# Tuning a minibinder against a Nautiliaceae rhodanese domain

The starting design was a 92-residue minibinder that laid a helix and two strands against a largely helical surface of its target, a rhodanese domain-containing protein from Nautiliaceae. All structures and binding outcomes here were computed, not measured.

Target sequence: MLKYATPAGLKEIRTNIDEFLKLYKEDKAVLIDIRMPFEKKVWGLKFTIELSPEELEANLDKLPKDKLIVTACPGNGRSPYAAIYLKEKGFNAKYLEEGLIELMKKLKGAEAKNFLS

Starting binder: GIRDPRIEYFRLSDDGELVEVARIRVFRDGGSEPVWAGRMTQDDVGLFDEEQEFLAEDPSDEESRALILRILKAMATAMRTLQARREARLAQ

In silico complex, binder last:
């Protein structure tokens, strides 16, 4: 498992916005927003599962075992370690390379409508 | 095993702006060299940034499991502390 905790290993467990959106629309992926509570009070994406790092361990039973679990923070500095942790717990997990900020920018306007359809 | 992370807090000047830093290092029991190091920073407007310093190491599987969870929780602790320090400065 520590093989993922290297620069090369982190690249093997990442996904991107386009791939995630496709899988989510097919009901084959979920997104975990692992930001801290004080960050989530300001803004968030309504379709995410909100679990801070302290909440992740205690809420593993709420995560689907039959879908890709994508972890995300604003960029990608925190989310890879959450993905590695979930992989060690037996989940199919990756982290979102571009992060929540780029995902939010992608889903503006007409893109948000297309995502809902 | 793996010791609890050591988190050190300090301030730096970056392009004339003060930046709050949390340096996170994780060690083996009895070890003097970190097996992992990273930094969490918060700028003057409150935005966080994270940097990781991957060190060459060959931990056992047990140590790897302990390391990952400790890193994740240490980042959360550092963010909470940096945010509290910023809030205290703004209240002055």
């Amino acid at each position: 498992m520590l093989k993922y905790a290297t620069p090369a290993g982190l690249k093997e467990i990442r996904t991107n916005i386009d791939e995630f959106l496709k899988l989510y629309k097919e009901d084959k992926a979920v997104l975990i927003d692992i930001r801290m509570p004080f960050e989530k009070k300001v803004w968030g994406l309504k379709f995410t599962i909100e679990l801070s790092p302290e909440e992740l361990e205690a809420n593993l039973d709420k995560l689907p075992k039959d879908k890709l679990i994508v972890t995300a923070c604003p960029g990608n500095g925190r989310s890879p370690y959450a993905a590695i942790y979930l992989k060690e717990k037996g989940f199919n997990a990756k982290y979102l390379e571009e992060g929540l900020i780029e995902l939010m920018k992608k889903l503006k306007g007409a893109e948000a409508k297309n995502f809902l359809s | 095993g793996i010791r609890d992370p050591r988190i050190e807090y300090f301030r730096l000047s970056d392009d004339g702006e003060l930046v709050e830093v949390a340096r996170i290092r994780v060690f083996r029991d009895g070890g003097s060299e970190p097996v992992w190091a990273g930094r969490m920073t918060q700028d003057d407007v409150g935005l966080f940034d994270e940097e990781q310093e991957f060190l060459a190491e060959d931990p056992s599987d047990e140590e790897s499991r302990a390391l990952i969870l400790r890193i994740l929780k240490a980042m959360a602790t550092a963010m909470r502390t940096l945010q509290a320090r910023r809030e205290a400065r703004l209240a002055q």

Binder W36 on strand 3, Q52 and F54 on strand 4, and I68, I71 and M75 on the helix surrounded target Y81. Binder E50, K73 and R80 formed salt bridges with target R78, E57 and E54, respectively, and the loop before the binder's helix rested against target L2. Each trial was built on and compared with the baseline, the best design up to that point.

## Strand 4 and the helix

Trial 1 made the substitution Q52F on strand 4, and the predicted result was a large gain in binding. The glutamine had touched target Y81 and hydrogen-bonded to the backbone of target G77. Phenylalanine gave up that bond and lay against both residues, while binder R80 gained a contact with target M36. An aromatic ring probably suited the flat surface offered by a glycine and a tyrosine better than a polar amide did. Q52F was carried forward.

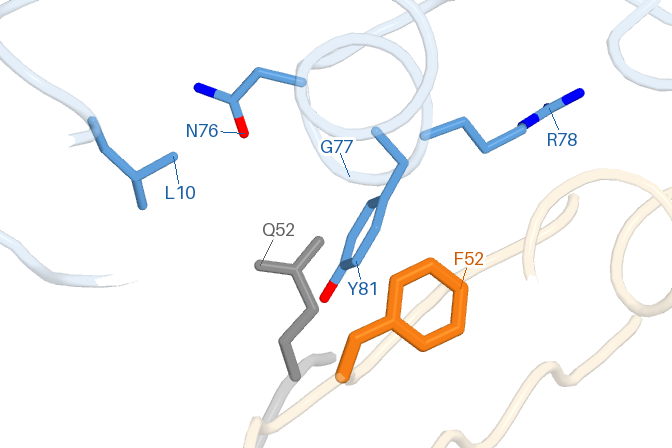
Q52F, with the old side chain in gray, the new one in orange, and target L10, N76, G77, R78 and Y81 in blue. Only one of the repeated predictions is pictured each time, with dashes for its possible hydrogen bonds; some don't hold up in repeat predictions, and the text doesn't count them.

In trial 2, I68K on the helix left the binder's predicted hold far looser than the baseline's. Isoleucine had nestled against target L2, I84 and Y85, whereas the lysine variant could not be placed reliably. The likely problem was putting a charge into a hydrophobic patch.

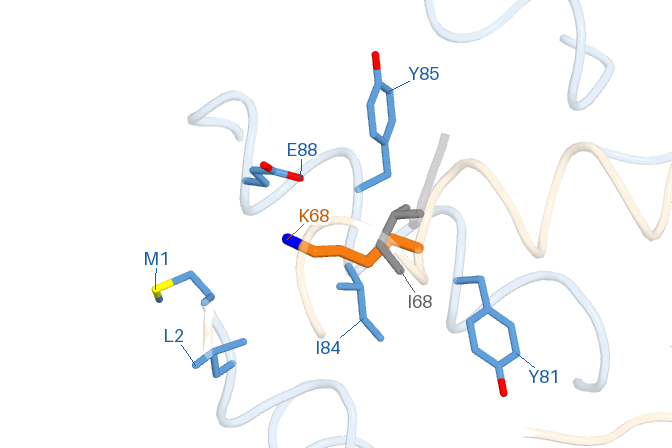
I68K beside target L2, Y81, I84, Y85 and E88.

Trial 3 paired the reversal F52Q with R86Y on the helix, and the computed consequence for complex formation was a loss. Glutamine recovered its hydrogen bond to target G77, while binder position 86 made no lasting target contact with either side chain. This supported the idea that the ring at 52 was worth more than the hydrogen bond.

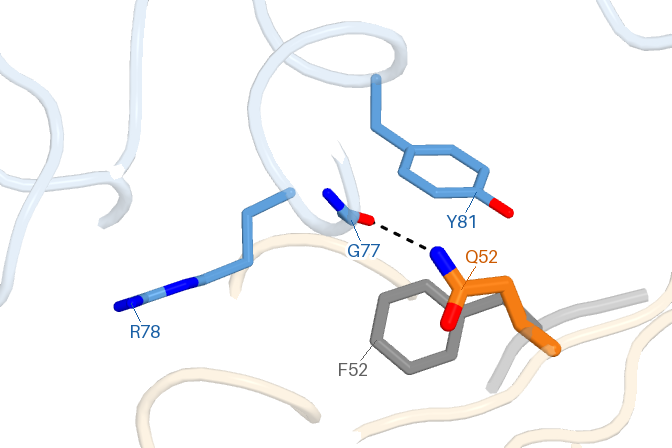
F52Q beside target G77, R78 and Y81.

## The helix and the loop before it

In trial 4, the binder bearing S64V and I68L was predicted to engage the target less tightly than the baseline. In the loop, valine kept serine's contact with target L2 and added A5. On the helix, leucine retained target I84 and Y85 but lost L2, and binder F52 slipped off target G77. Even a new hydrogen bond from binder D61 to the backbone of target L2 did not rescue the pair. Isoleucine's shape may have mattered, though neither substitution was tested alone.

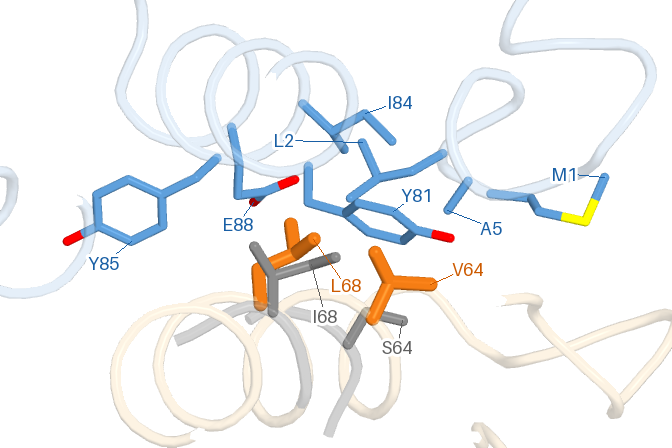
S64V and I68L near target L2, A5, I84 and Y85.

Trial 5 combined I68V and Q83D, both on the helix, and the variant underperformed the baseline in modelled binding. The shorter valine, like leucine, reached target I84 and Y85 but not L2. Aspartate kept glutamine's contact with target F38, placing a charge beside a nonpolar ring. Either change could have been costly.

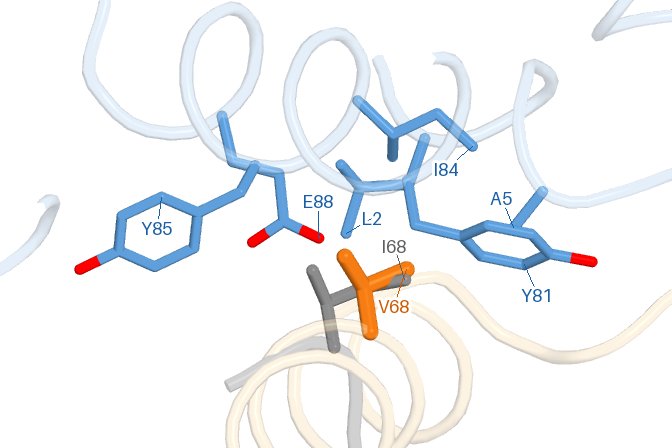
I68V near target L2, Y81, I84 and Y85.

With S64L in the loop and A76R on the helix, trial 6 produced a far weaker predicted binder. Leucine touched target A5 as well as L2. The small alanine had fitted against target M36 and E54, whereas arginine kept only E54. Binder L69 and K73 also parted from target E57, breaking a salt bridge. Arginine might seem a natural partner for nearby glutamates, but its bulk plausibly disturbed the seating of the helix.

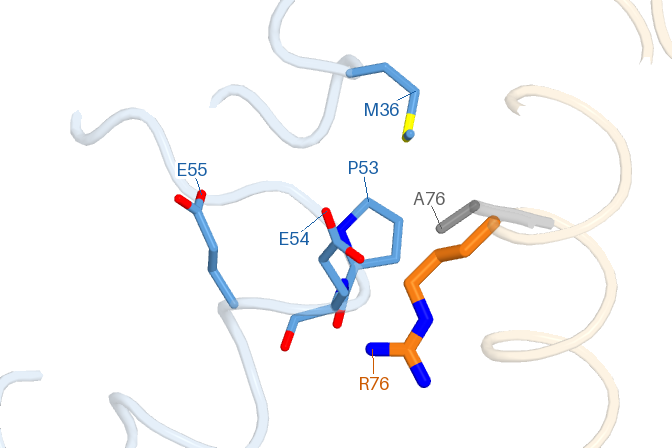
A76R beside target M36, P53, E54 and E55.

For trial 7, L72M on the helix, the prediction was a loss of binding. Methionine met the same target residues as leucine had: P53, Y81, A82 and Y85. Nearby, binder L69 lost target E57, and binder R65 gained target E88. These contacts did not clearly explain the result, but branched leucine may have filled this hydrophobic site better than flexible methionine.

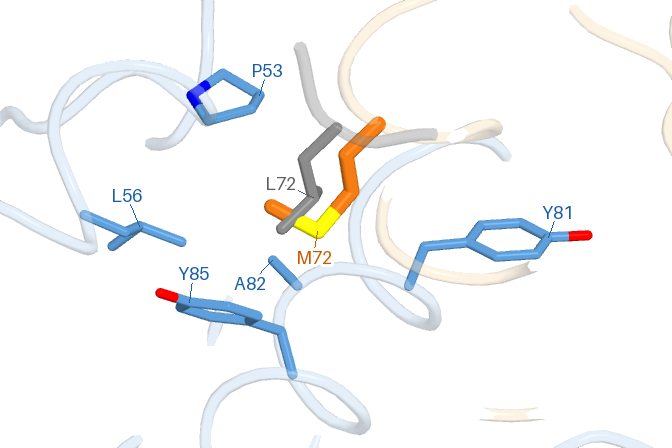
L72M among target P53, L56, Y81, A82 and Y85.

## Around target R78 and Y81

In trial 8, F54N on strand 4 and R80K on the helix greatly loosened the modelled grip. Phenylalanine had spanned target L2, A5 and Y81. Asparagine kept only L2, adding a hydrogen bond to its backbone. Lysine preserved both arginine's salt bridge to target E54 and its contact with target M36, which made the missing ring the likelier cause.

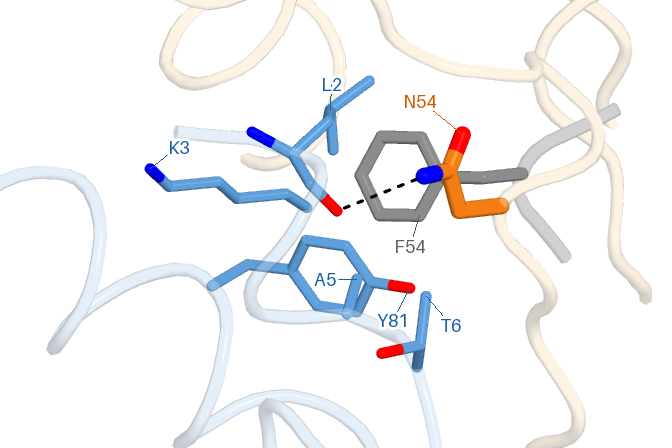
F54N near target L2, K3, A5, T6 and Y81.

Trial 9 joined E50K on strand 4 with L72I on the helix, and the computed effect on association was a large loss. Glutamate had formed a salt bridge with target R78. Lysine, carrying the same charge as that arginine, found no stable partner on the target. Isoleucine at 72 lost target A82, and binder F52 lost target G77, so both substitutions may have contributed.

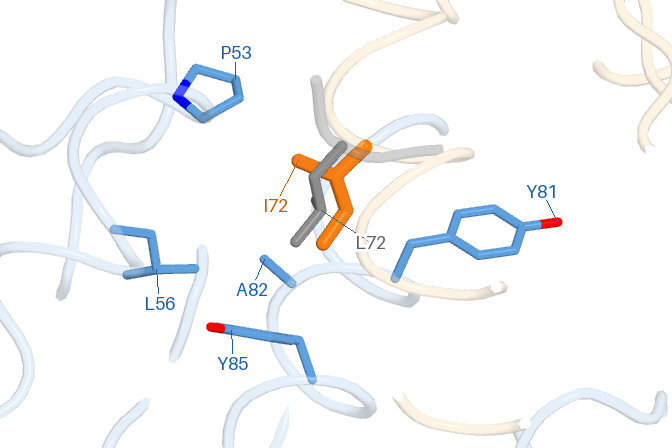
L72I among target P53, L56, Y81, A82 and Y85.

In trial 10, the binder with W36E on strand 3 and R65N in the loop was expected to bind far less tightly than the baseline. Tryptophan had both leaned against target Y81 and hydrogen-bonded to it, and glutamate did neither. Asparagine settled against target E88, which arginine had only grazed. The whole binder also shifted, with its E50, L72 and R80 each losing some contact, suggesting that W36 had helped set its orientation.

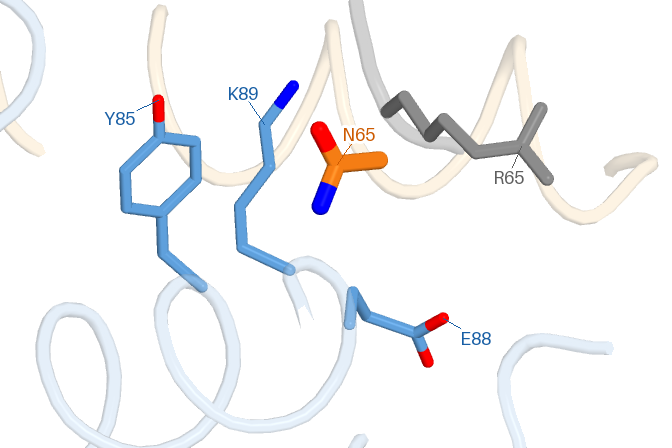
R65N beside target Y85, E88 and K89.

Trial 11 carried E53I on strand 4 together with L72I, and it fell short of the baseline in predicted binding. Binder E53 had only brushed target Y81, and its replacement made no persistent contact. Isoleucine at 72 lost target Y81 and A82, again pointing to a preference for leucine's shape. The milder result than in trial 9 suggested that the charge reversal at binder position 50 had added its own cost there.

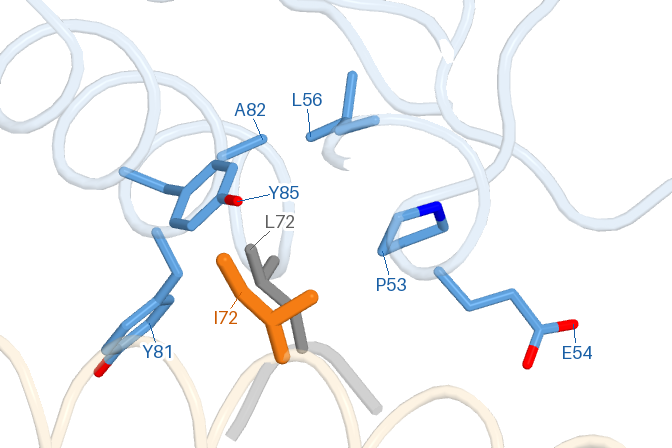
L72I near target P53, E54, Y81, A82 and Y85.

Trial 12, with W36Y on strand 3 and D61I in the loop, gave a far weaker binder by prediction. Tyrosine stayed against target Y81 but lacked tryptophan's hydrogen bond, and isoleucine lost aspartate's contact with target M1. An aromatic ring alone may not have sufficed at binder position 36, although the two effects could not be separated.

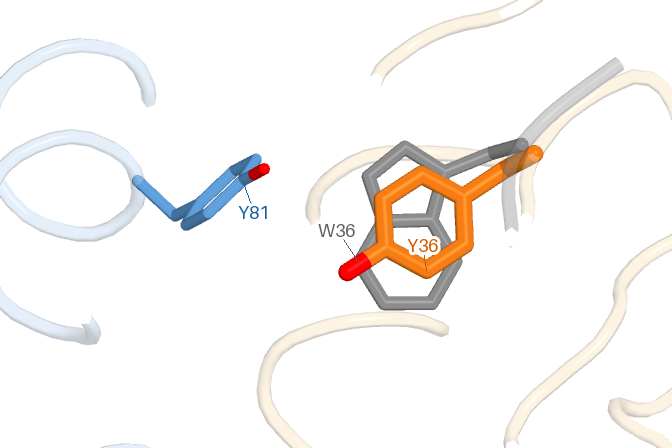
W36Y beside target Y81.

For trial 13, E50L on strand 4 with A76K on the helix, the computed verdict was a large loss. No dependable arrangement of the complex emerged, so the new contacts were unknown. Leucine could not have reproduced the salt bridge to target R78, and lysine was probably too long for alanine's place against target M36 and E54. Both inferences agreed with the earlier trials at these positions.

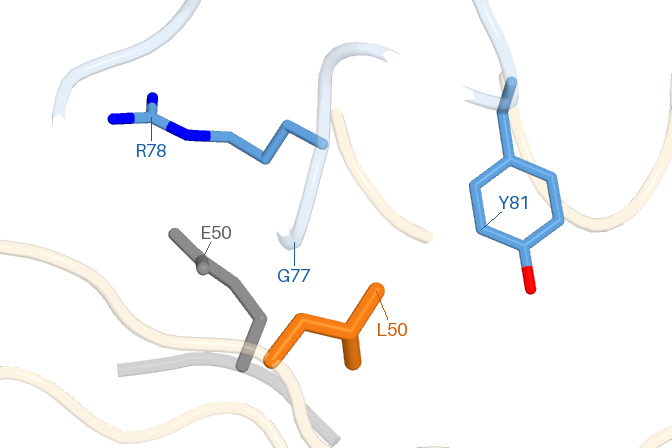
E50L near target G77, R78 and Y81.

## The binder's loops and the target's tyrosines

In trial 14, F52Y on strand 4 and R65H in the loop left the predicted hold about as it was. Tyrosine covered target G77 and Y81 as phenylalanine had, consistent with the ring being the important feature. Histidine skimmed target E88, like arginine before it, and also K89, while binder M75 lost target R78. Neither substitution was kept.

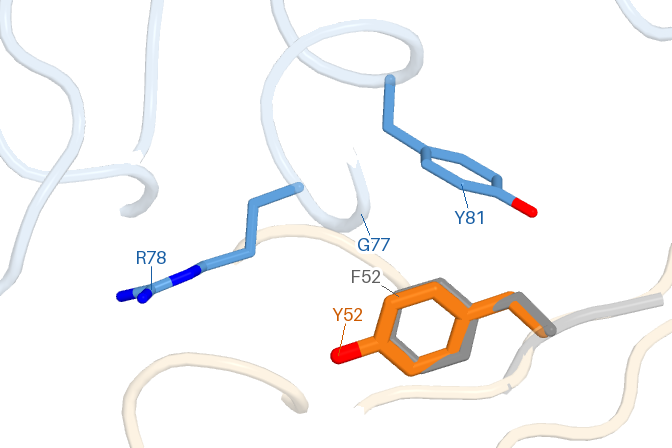
F52Y beside target G77, R78 and Y81.

Trial 15 made two loop substitutions, G16A and S64D, and the modelled consequence for binding was a gain. Binder position 16 had no regular target contact before or after, and aspartate at 64 gave up serine's contact with target L2. Elsewhere, binder F52 reached target R78 and binder I68 reached target E88. Contacts at the substituted positions did not explain the gain, which may have come indirectly through loop shape. Both substitutions joined Q52F in the baseline.

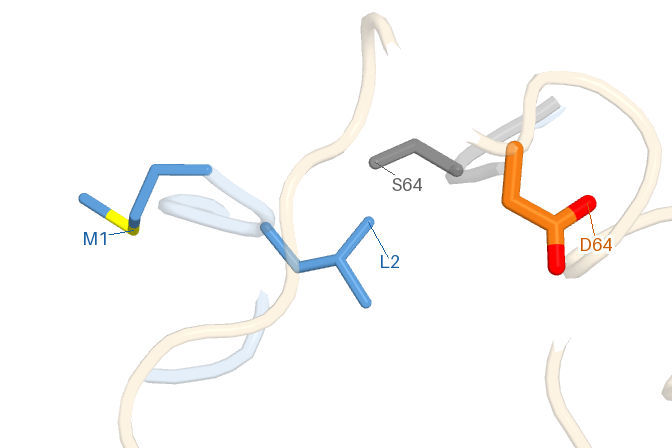
S64D near target M1 and L2.

In trial 16, the binder bearing L69M and L72Y on the helix was predicted to engage the target far less tightly than this new baseline. Methionine kept target Y85 but lost E57. Tyrosine met target P53, Y81, A82 and Y85 as leucine had, yet binder F52 lost target R78 and binder I68 lost target Y85 and E88. The larger ring may have crowded the site, and new contacts between the binder's loop and target K3 did not compensate.

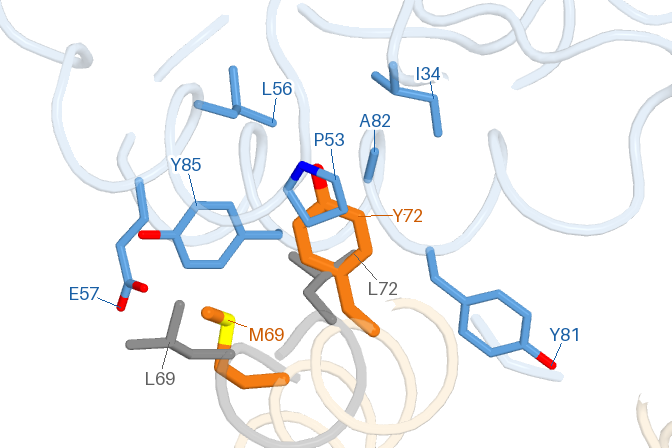
L69M and L72Y near target P53, E57, Y81, A82 and Y85.

## The whole interface

The best design came from trial 15 and carried G16A, Q52F and S64D. It was predicted to bind far better than the starting design, and its interface was modelled with confidence.

Final binder: GIRDPRIEYFRLSDDAELVEVARIRVFRDGGSEPVWAGRMTQDDVGLFDEEFEFLAEDPSDEEDRALILRILKAMATAMRTLQARREARLAQ

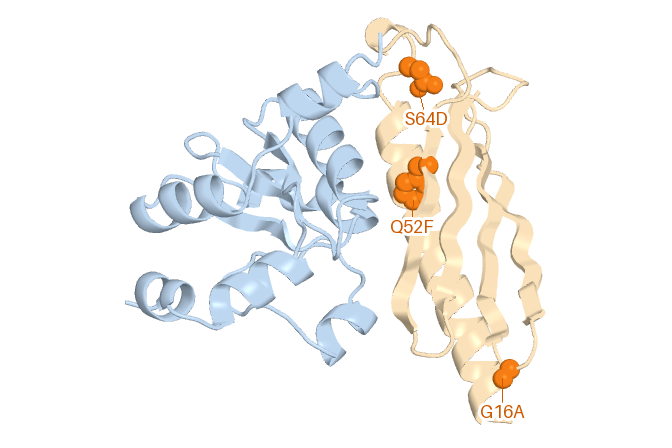
The final complex, with the target in pale blue, the binder in pale orange, and the G16A, Q52F and S64D side chains as orange spheres.

The predictions favored an aromatic and hydrophobic enclosure around target Y81. The clearest evidence was at binder position 52, where phenylalanine far surpassed glutamine and tyrosine appeared comparable. On the binder's helix, I68 and L72 fared better than every alternative tried, even close hydrophobic relatives. Paired substitutions supported, less directly, keeping binder W36 with its hydrogen bond, the ring of F54, an acidic E50 opposite target R78, and a small A76. The binder's A16 and D64 were favored as a pair, and its K73 and R80 retained their salt bridges to target E57 and E54.

The predictions argued against a charge at binder position 68, reshaping 72, long basic side chains at 76, removing the acid at 50, and trading an aromatic contact at 52 or 54 for a hydrogen bond to the target's backbone.